Mutations of a minibinder against an Acidobacteriota coiled-coil protein

An asparagine on a helical face of the target, a coiled coil domain-containing protein from Acidobacteriota, offers its amide to both helices of a 75-residue minibinder. All structures and binding changes here come from a computed model of the interface, not from measurement.

Target sequence: MFEKRKAYESNLEAQLAMWKADIDVLRAKAGRAEVSAKVQYDKTIDSLERTHAEAGQRLHSLQEAGDETWESLKTGTEKAWTELRDLFHHSRGKH

Starting binder: SEEERRLYRPPSPALIESSLNLAEEEAKHPSGGAISRMLEQNADQIEAKARLLDEEARREAARAARRIRRLLRQA

A model of the two together, with the target as the first chain:
């Protein structure tokens, strides 16, 4: 139980770190884009950053939670990760 | 160039390692499928991201994805 909770939280943290690096790549591409494409990049980046920040707050709450609270927070956390993953999936087709 | 070095990053070793660890824990105590679904998605992401990198990164990602999926079948 406890080892699985630690592994789960570490996995979520690694996913956030991967997505943060992906946002950094998008920012670099936006910096090289023509003006017309830059607007779309900026819109995508803003959406990804907002959703990424929300996911980070949920992970922090999950990591601080006691065992009973942890179970209740897990479902909302998983929904936030699914949403963020879907956003990155859509953004990949735009480059 | 420095920008190219930033763009050619391999998949996070932490994601691969933590996915393998979580898959091992899920195999010990299976839990309804949510974790297995997340790990399958992780394996897909590891492979998809490697398509944007070099051939060595692609082979590494494929090996990691196979290991993750193999562990999940044991659950």
């Amino acid at each position: 139980m406890f080892e699985k909770r630690k592994a789960y939280e570490s996995n979520l943290e690694a996913q956030l770190a991967m997505w943060k690096a992906d946002i950094d790549v998008l920012r670099a591409k936006a910096g090289r884009a023509e003006v017309s494409a830059k607007v779309q990049y900026d819109k995508t980046i803003d959406s990804l950053e907002r959703t990424h920040a929300e996911a980070g707050q949920r992970l922090h709450s999950l990591q601080e939670a006691g065992d009973e609270t942890w179970e209740s927070l897990k479902t909302g956390t998983e929904k936030a990760w699914t949403e963020l993953r879907d956003l990155f999936h859509h953004s990949r087709g735009k480059h | 160039s420095e920008e190219e070095r930033r763009l050619y990053r391999p998949p996070s070793p932490a994601l691969i390692e933590s996915s393998l660890n979580l898959a091992e824990e899920e195999a010990k105590h299976p839990s309804g499928g949510a974790i297995s679904r997340m790990l399958e998605q992780n394996a897909d992401q590891i492979e998809a991201k490697a398509r944007l990198l070099d051939e060595e990164a692609r082979r590494e990602a494929a090996r990691a994805a196979r290991r993750i999926r193999r562990l999940l079948r044991q659950a």

This asparagine, target Asn11, lies near Ala7 and Tyr8. Lys4 and Arg85 provide nearby charges, while Met18, Val25, Lys29 and Arg32 continue along the face. Each trial mutates the baseline, the best design so far.

Trial 1. When p.Leu7Phe/p.Glu25Tyr is introduced, the predicted complex is about as tight as before. Both positions lie in binder helix 1. Leu7 packs against target Val25 and Lys29, whereas Phe7 meets Ala28, Lys29 and Arg32. Tyr25 keeps the glutamate's contacts with target Glu3 and Lys4 and adds Ala7. The rings reach more surface, but the contacts do not explain why this brings no clear gain. The baseline stays.

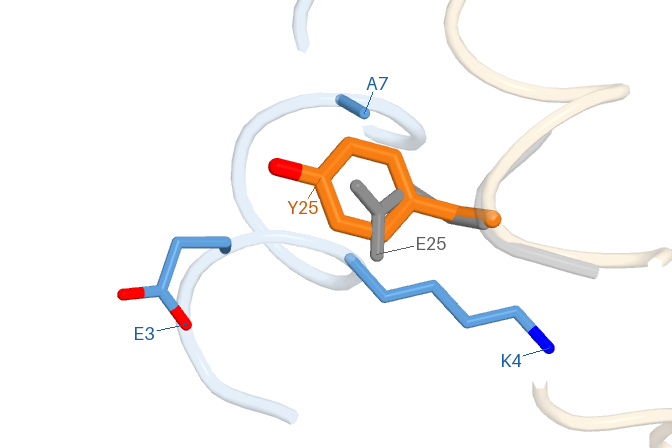
Binder p.Glu25Tyr beside target Glu3, Lys4 and Ala7, with the old side chain gray, the new one orange and target residues blue. Each close-up shows one of several predicted models, with close polar atoms joined by dashes; the text counts only contacts that most of the models share.

Trial 2. The predicted affinity of p.Ala14Leu/p.Ser19Thr comes out far behind the baseline, and the model cannot place the variant reliably. In helix 1, binder Ala14 only grazes target Ala14, while Ser19 hydrogen-bonds to target Asn11. Threonine keeps a hydroxyl but adds a branch, so either it or the bulkier leucine may crowd the interface.

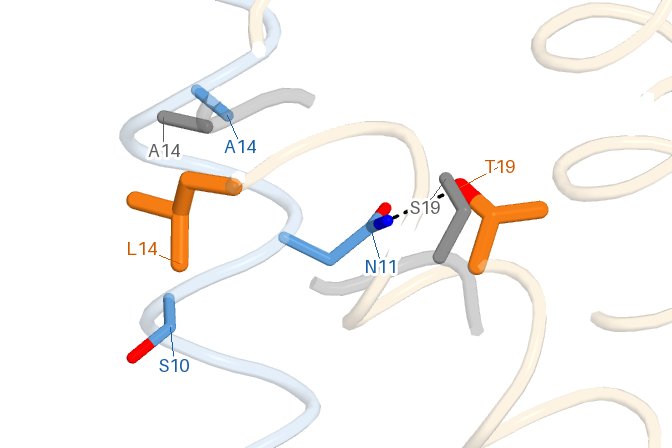
Binder p.Ala14Leu/p.Ser19Thr with target Ser10, Asn11 and Ala14.

Trial 3. Versus the baseline, p.Leu39Ile/p.Lys49Ile is predicted to bind far worse, with no dependable binding mode. In helix 2, Leu39 makes only marginal contact with target Asn11, but Lys49 lies against target Met18 and forms a salt bridge with Asp22. Isoleucine cannot supply that charge, a plausible cost, although the change at 39 could also disturb the binder's own packing.

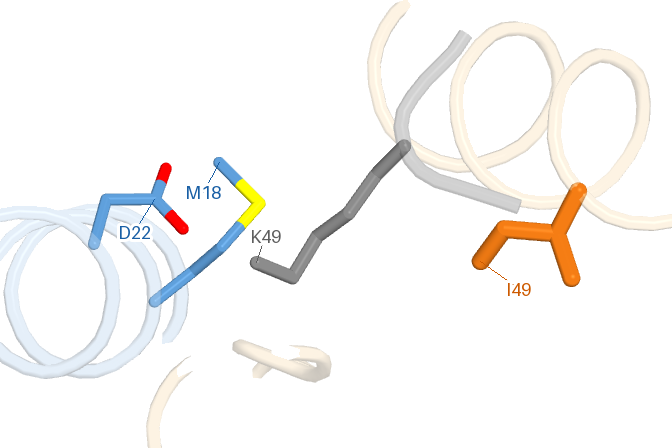
Binder p.Lys49Ile, overlaid on the earlier pose, with target Met18 and Asp22.

Trial 4. The mutant p.Leu22Phe/p.Gln45Ala is classed as strongly affinity-reducing in the prediction, and its position on the target is uncertain. Binder Leu22, in helix 1, nestles against target Ala7, Tyr8 and Asn11, where a rigid ring may fit poorly. Alanine at 45, in helix 2, also removes the amide that hydrogen-bonds to target Arg85.

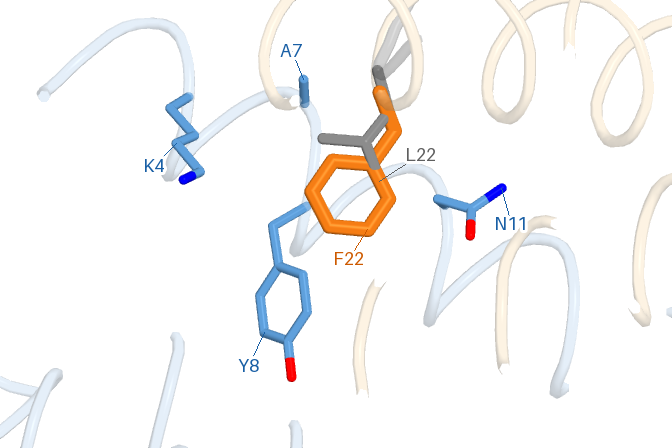
Binder p.Leu22Phe with target Lys4, Ala7, Tyr8 and Asn11.

Trial 5. The p.Leu7Ile/p.Ser18Gly variant shows greatly reduced predicted binding and no settled pose. Isoleucine reshapes the side chain that rests on target Val25 and Lys29. Glycine removes the hydroxyl through which binder Ser18 bonds to target Asn11, and it may also loosen helix 1.

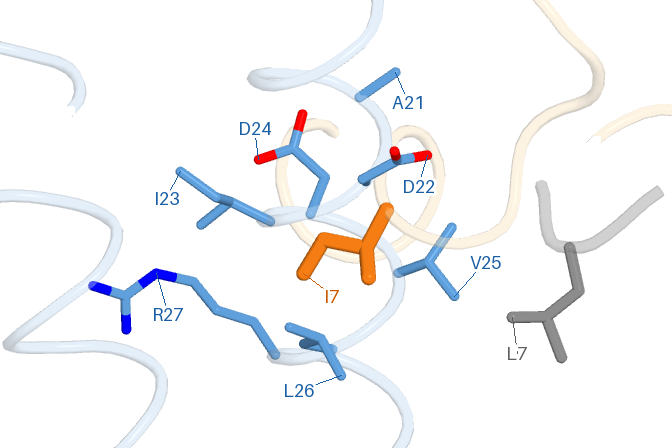
Binder p.Leu7Ile, overlaid on the earlier pose, with target residues Ala21 through Arg27.

Trial 6. When p.Ser18Gln/p.Ser19Leu is introduced, the modelled complex is much weaker and its geometry unreliable. Both binder serines hydrogen-bond to target Asn11 in the baseline. Glutamine is polar but considerably longer, and leucine has no polar group, so the result suggests that this spot suits short hydrogen-bonding side chains.

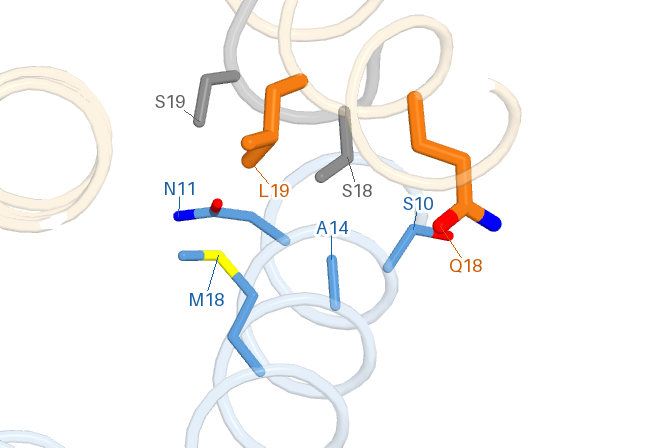
Binder p.Ser18Gln/p.Ser19Leu with target Ser10, Asn11, Ala14 and Met18.

Trial 7. The computed affinity of p.Asn21Arg/p.Leu22Val falls far behind the baseline, with no trustworthy placement. Binder Asn21, in helix 1, just brushes target Ala7, and arginine adds bulk and charge there. Valine is shorter than Leu22 and may leave a gap against target Ala7, Tyr8 and Asn11.

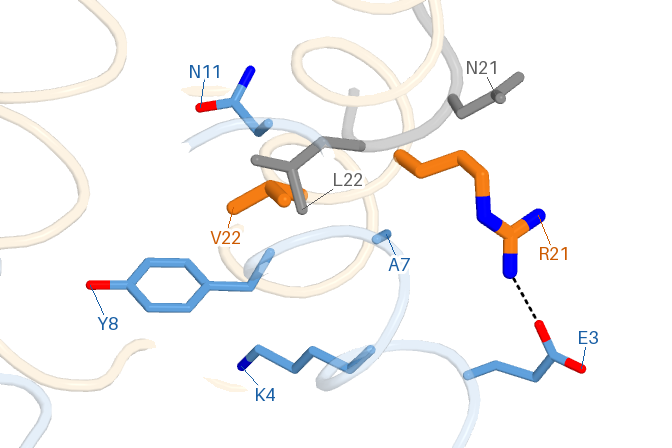
Binder p.Asn21Arg/p.Leu22Val with target Glu3, Lys4, Ala7, Tyr8 and Asn11.

Trial 8. Versus the baseline, p.Glu3Ile/p.Leu15Ala is expected to bind much worse, and no convincing complex emerges. Binder Glu3, near the start of helix 1, forms a salt bridge with target Arg32, while Leu15 covers target Ala14, Gln15 and Met18. The pair removes a complementary charge and most of a hydrophobic side chain, and either loss could be responsible.

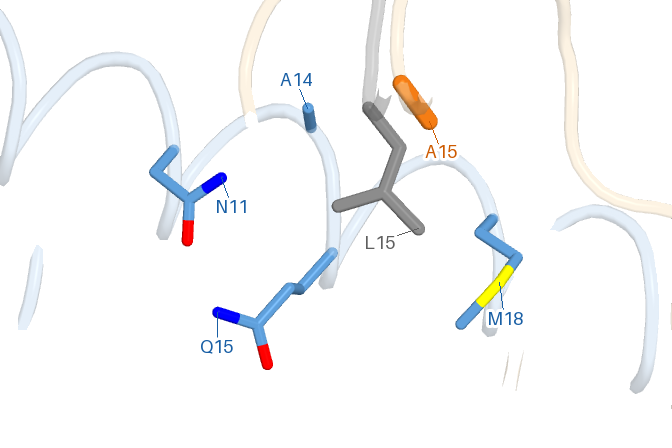
Binder p.Leu15Ala, overlaid on the earlier pose, with target Asn11, Ala14, Gln15 and Met18.

Trial 9. For p.Leu22Gln/p.Glu25Asp, the computed classification is strongly affinity-reducing, with the pose left in doubt. Glutamine puts a polar amide where Leu22 presents hydrocarbon to target Ala7 and Tyr8. Aspartate shortens the side chain that lies along target Glu3 and Lys4, and it generally favors helices less than glutamate does.

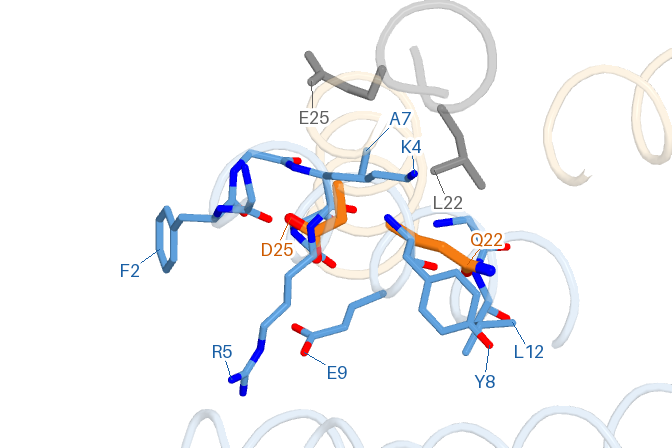
Binder p.Leu22Gln/p.Glu25Asp, overlaid on the earlier pose, with target residues including Glu3, Lys4, Ala7, Tyr8 and Asn11.

Trial 10. The p.Leu15Ile/p.Lys49Ser variant shows reduced predicted binding. Ile15 retains the leucine's contacts with target Ala14, Gln15 and Met18, but Ser49 loses both the packing on Met18 and the salt bridge to Asp22. Elsewhere, binder Asn42 gains a hydrogen bond to target Arg85 as Gln45 stops packing against it. The contacts point to the missing lysine as the likelier cause, though the mutations are not tested separately.

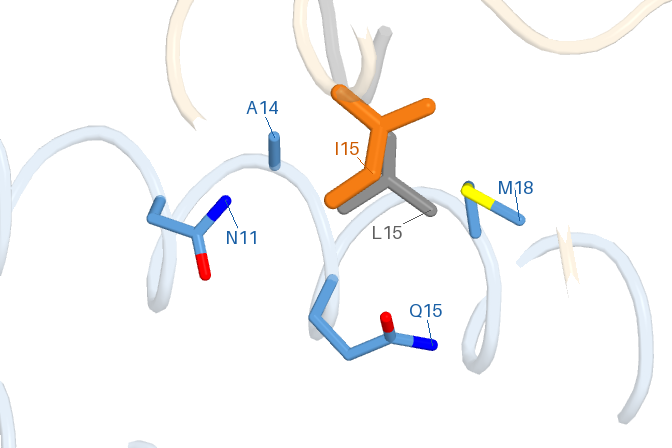
Binder p.Leu15Ile with target Asn11, Ala14, Gln15 and Met18.

Trial 11. When p.Leu7Phe/p.Gln41Asp is introduced, the predicted complex is tighter. Phe7 keeps the leucine's contacts with target Val25 and Lys29 and extends to Ala28 and Arg32. In helix 2, Asp41 replaces the glutamine's hydrogen bond to target Arg85 with a salt bridge. Binder Met38 also reaches target Gln15, while Gln45 no longer packs on Arg85. Since Phe7 gives no net gain alongside Tyr25 in trial 1, the new charge pair is an appealing but unproven explanation. Both mutations enter the baseline.

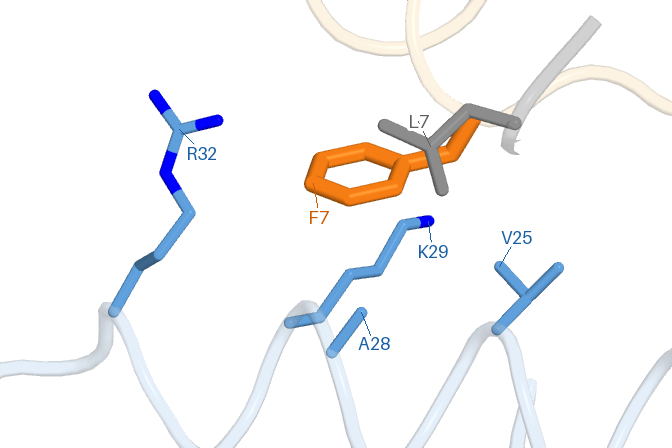
Binder p.Leu7Phe with target Val25, Ala28, Lys29 and Arg32.

Trial 12. The modelled affinity of p.Leu22Trp/p.Asn42Gln comes out far behind the new baseline, without a reliable arrangement of the chains. Tryptophan may be too large for the leucine's place against target Ala7, Tyr8 and Asn11. Binder Asn42, in helix 2, hydrogen-bonds to Asn11 and touches target Gln15, and an extra methylene could misplace its amide.

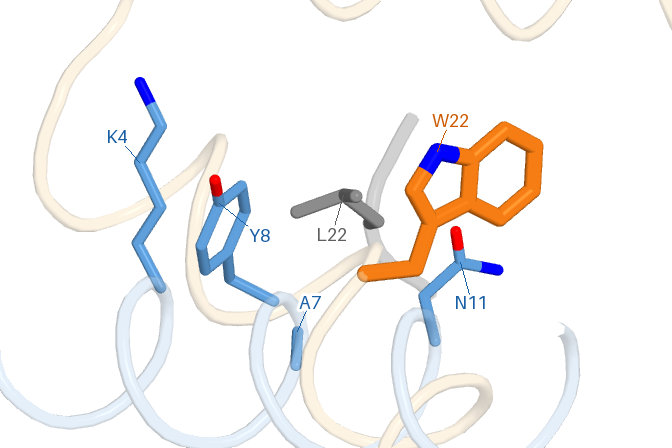
Binder p.Leu22Trp, overlaid on the earlier pose, with target Lys4, Ala7, Tyr8 and Asn11.

Trial 13. Versus the baseline, p.Phe7Lys/p.Ser18Gly is predicted to bind far worse, and its placement is unresolved. Lysine replaces the ring spanning target Val25, Ala28, Lys29 and Arg32 with a positive charge that those basic residues may repel. Gly18 again gives up the hydrogen bond to target Asn11, a loss shared with trial 5.

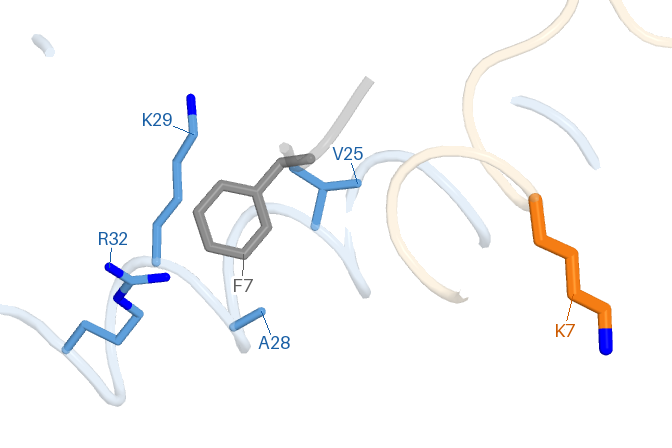
Binder p.Phe7Lys, overlaid on the earlier pose, with target Val25, Ala28, Lys29 and Arg32.

Trial 14. The prediction classes p.Ser19Ala/p.Met38Ala as strongly affinity-reducing and yields no credible pose. Ala19 lacks the hydroxyl that bonds to target Asn11. Binder Met38, in helix 2, lies across target Tyr8, Leu12 and Gln15, a surface that alanine is probably too small to cover.

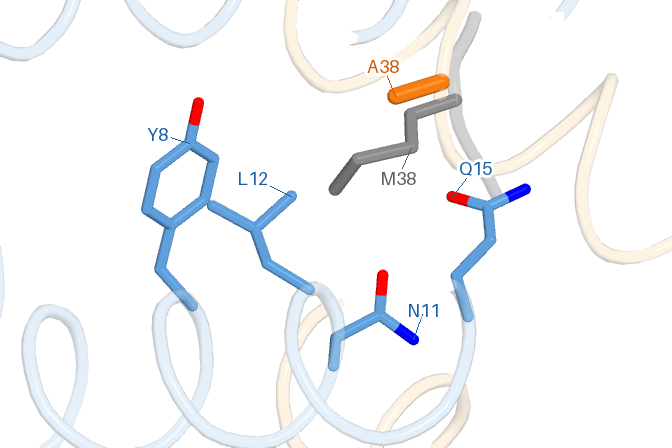
Binder p.Met38Ala with target Tyr8, Asn11, Leu12 and Gln15.

Trial 15. The p.Phe7Val/p.Leu22Lys variant shows sharply reduced computed binding, with no well-defined complex. Valine has much less reach than the ring lying between target Val25 and Arg32. Lysine brings charge into the packing against target Ala7 and Tyr8. Every replacement of Leu22 tried accompanies a large predicted loss, suggesting a need for both its shape and its hydrophobicity, although each comes with a second mutation.

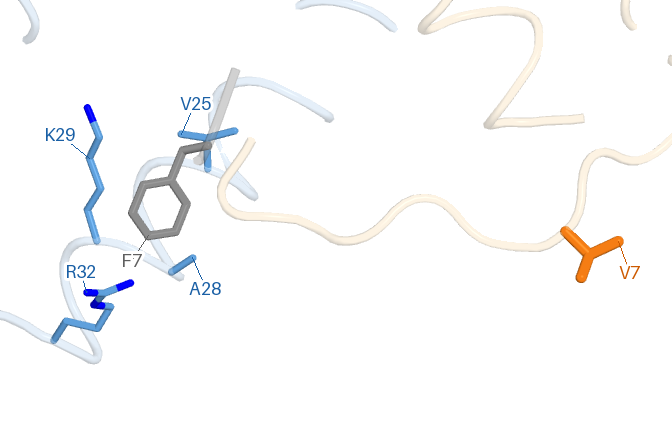
Binder p.Phe7Val, overlaid on the earlier pose, with target Val25, Ala28, Lys29 and Arg32.

Trial 16. When p.Pro13Arg/p.Glu25Tyr is introduced, the modelled complex is tighter. Tyr25 again adds target Ala7 to the contacts with Glu3 and Lys4, and it removes a negative charge near Glu3. Neither proline nor arginine at binder position 13, in helix 1, contacts the target consistently, so any effect there is probably indirect. Binder Glu3 regains its salt bridge to target Arg32, and Arg6 moves away from that like charge. Binder Glu4 meets target Val25, while Phe7 trades Ala28 and Lys29 for Asp24. Tyr25 gives no net gain in the trial 1 pairing, so it cannot take sole credit. Both mutations are kept.

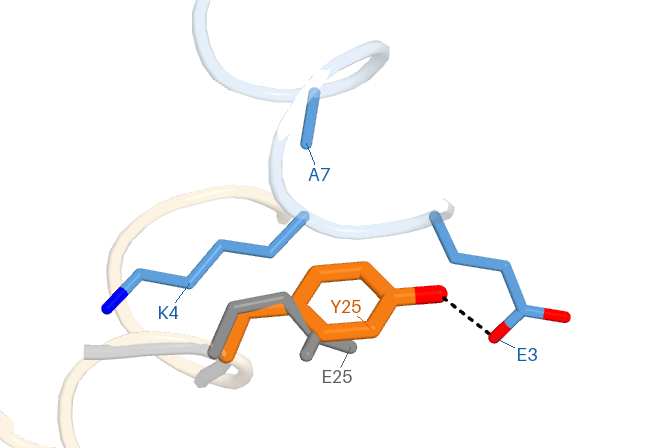
Binder p.Glu25Tyr with target Glu3, Lys4 and Ala7.

The best design carries p.Leu7Phe/p.Pro13Arg/p.Glu25Tyr/p.Gln41Asp. It is predicted to bind far better than the starting binder, with a confidently modelled interface.

Final binder: SEEERRFYRPPSRALIESSLNLAEYEAKHPSGGAISRMLEDNADQIEAKARLLDEEARREAARAARRIRRLLRQA

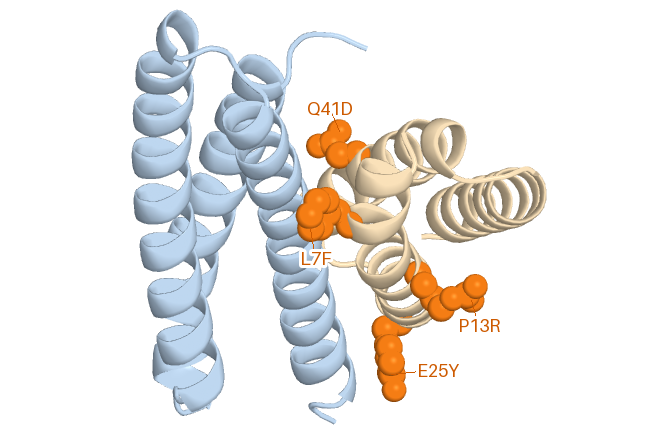
The final complex, with the target pale blue, the binder pale orange and side chains that differ from the start as orange spheres.

The predictions favor short polar side chains around target Asn11, supplied by binder Ser18, Ser19 and Asn42. Beside them, they favor leucine at 22 against target Ala7 and Tyr8, with Ile35 and Met38 also covering Tyr8, and Leu15 on target Ala14 and Met18. Aromatic rings suit binder position 7, near target Val25, and position 25, near target Ala7, in the combinations kept. In the final model, binder Tyr8 also packs between target Met18 and Val25 and hydrogen-bonds to Asp22 and Arg92, although no trial tests it.

Around this packing, the favored design pairs opposite charges: binder Glu3 with target Arg32, Glu26 with Lys4, Asp41 with Arg85, and Lys49 with Asp22. The predictions argue against resizing Leu22 or making it polar, enlarging or stripping the side chains around target Asn11, trimming binder Leu15 or Met38, putting a small or basic residue at 7, and removing Lys49. Because all mutations come in pairs, these preferences for single positions remain inferences.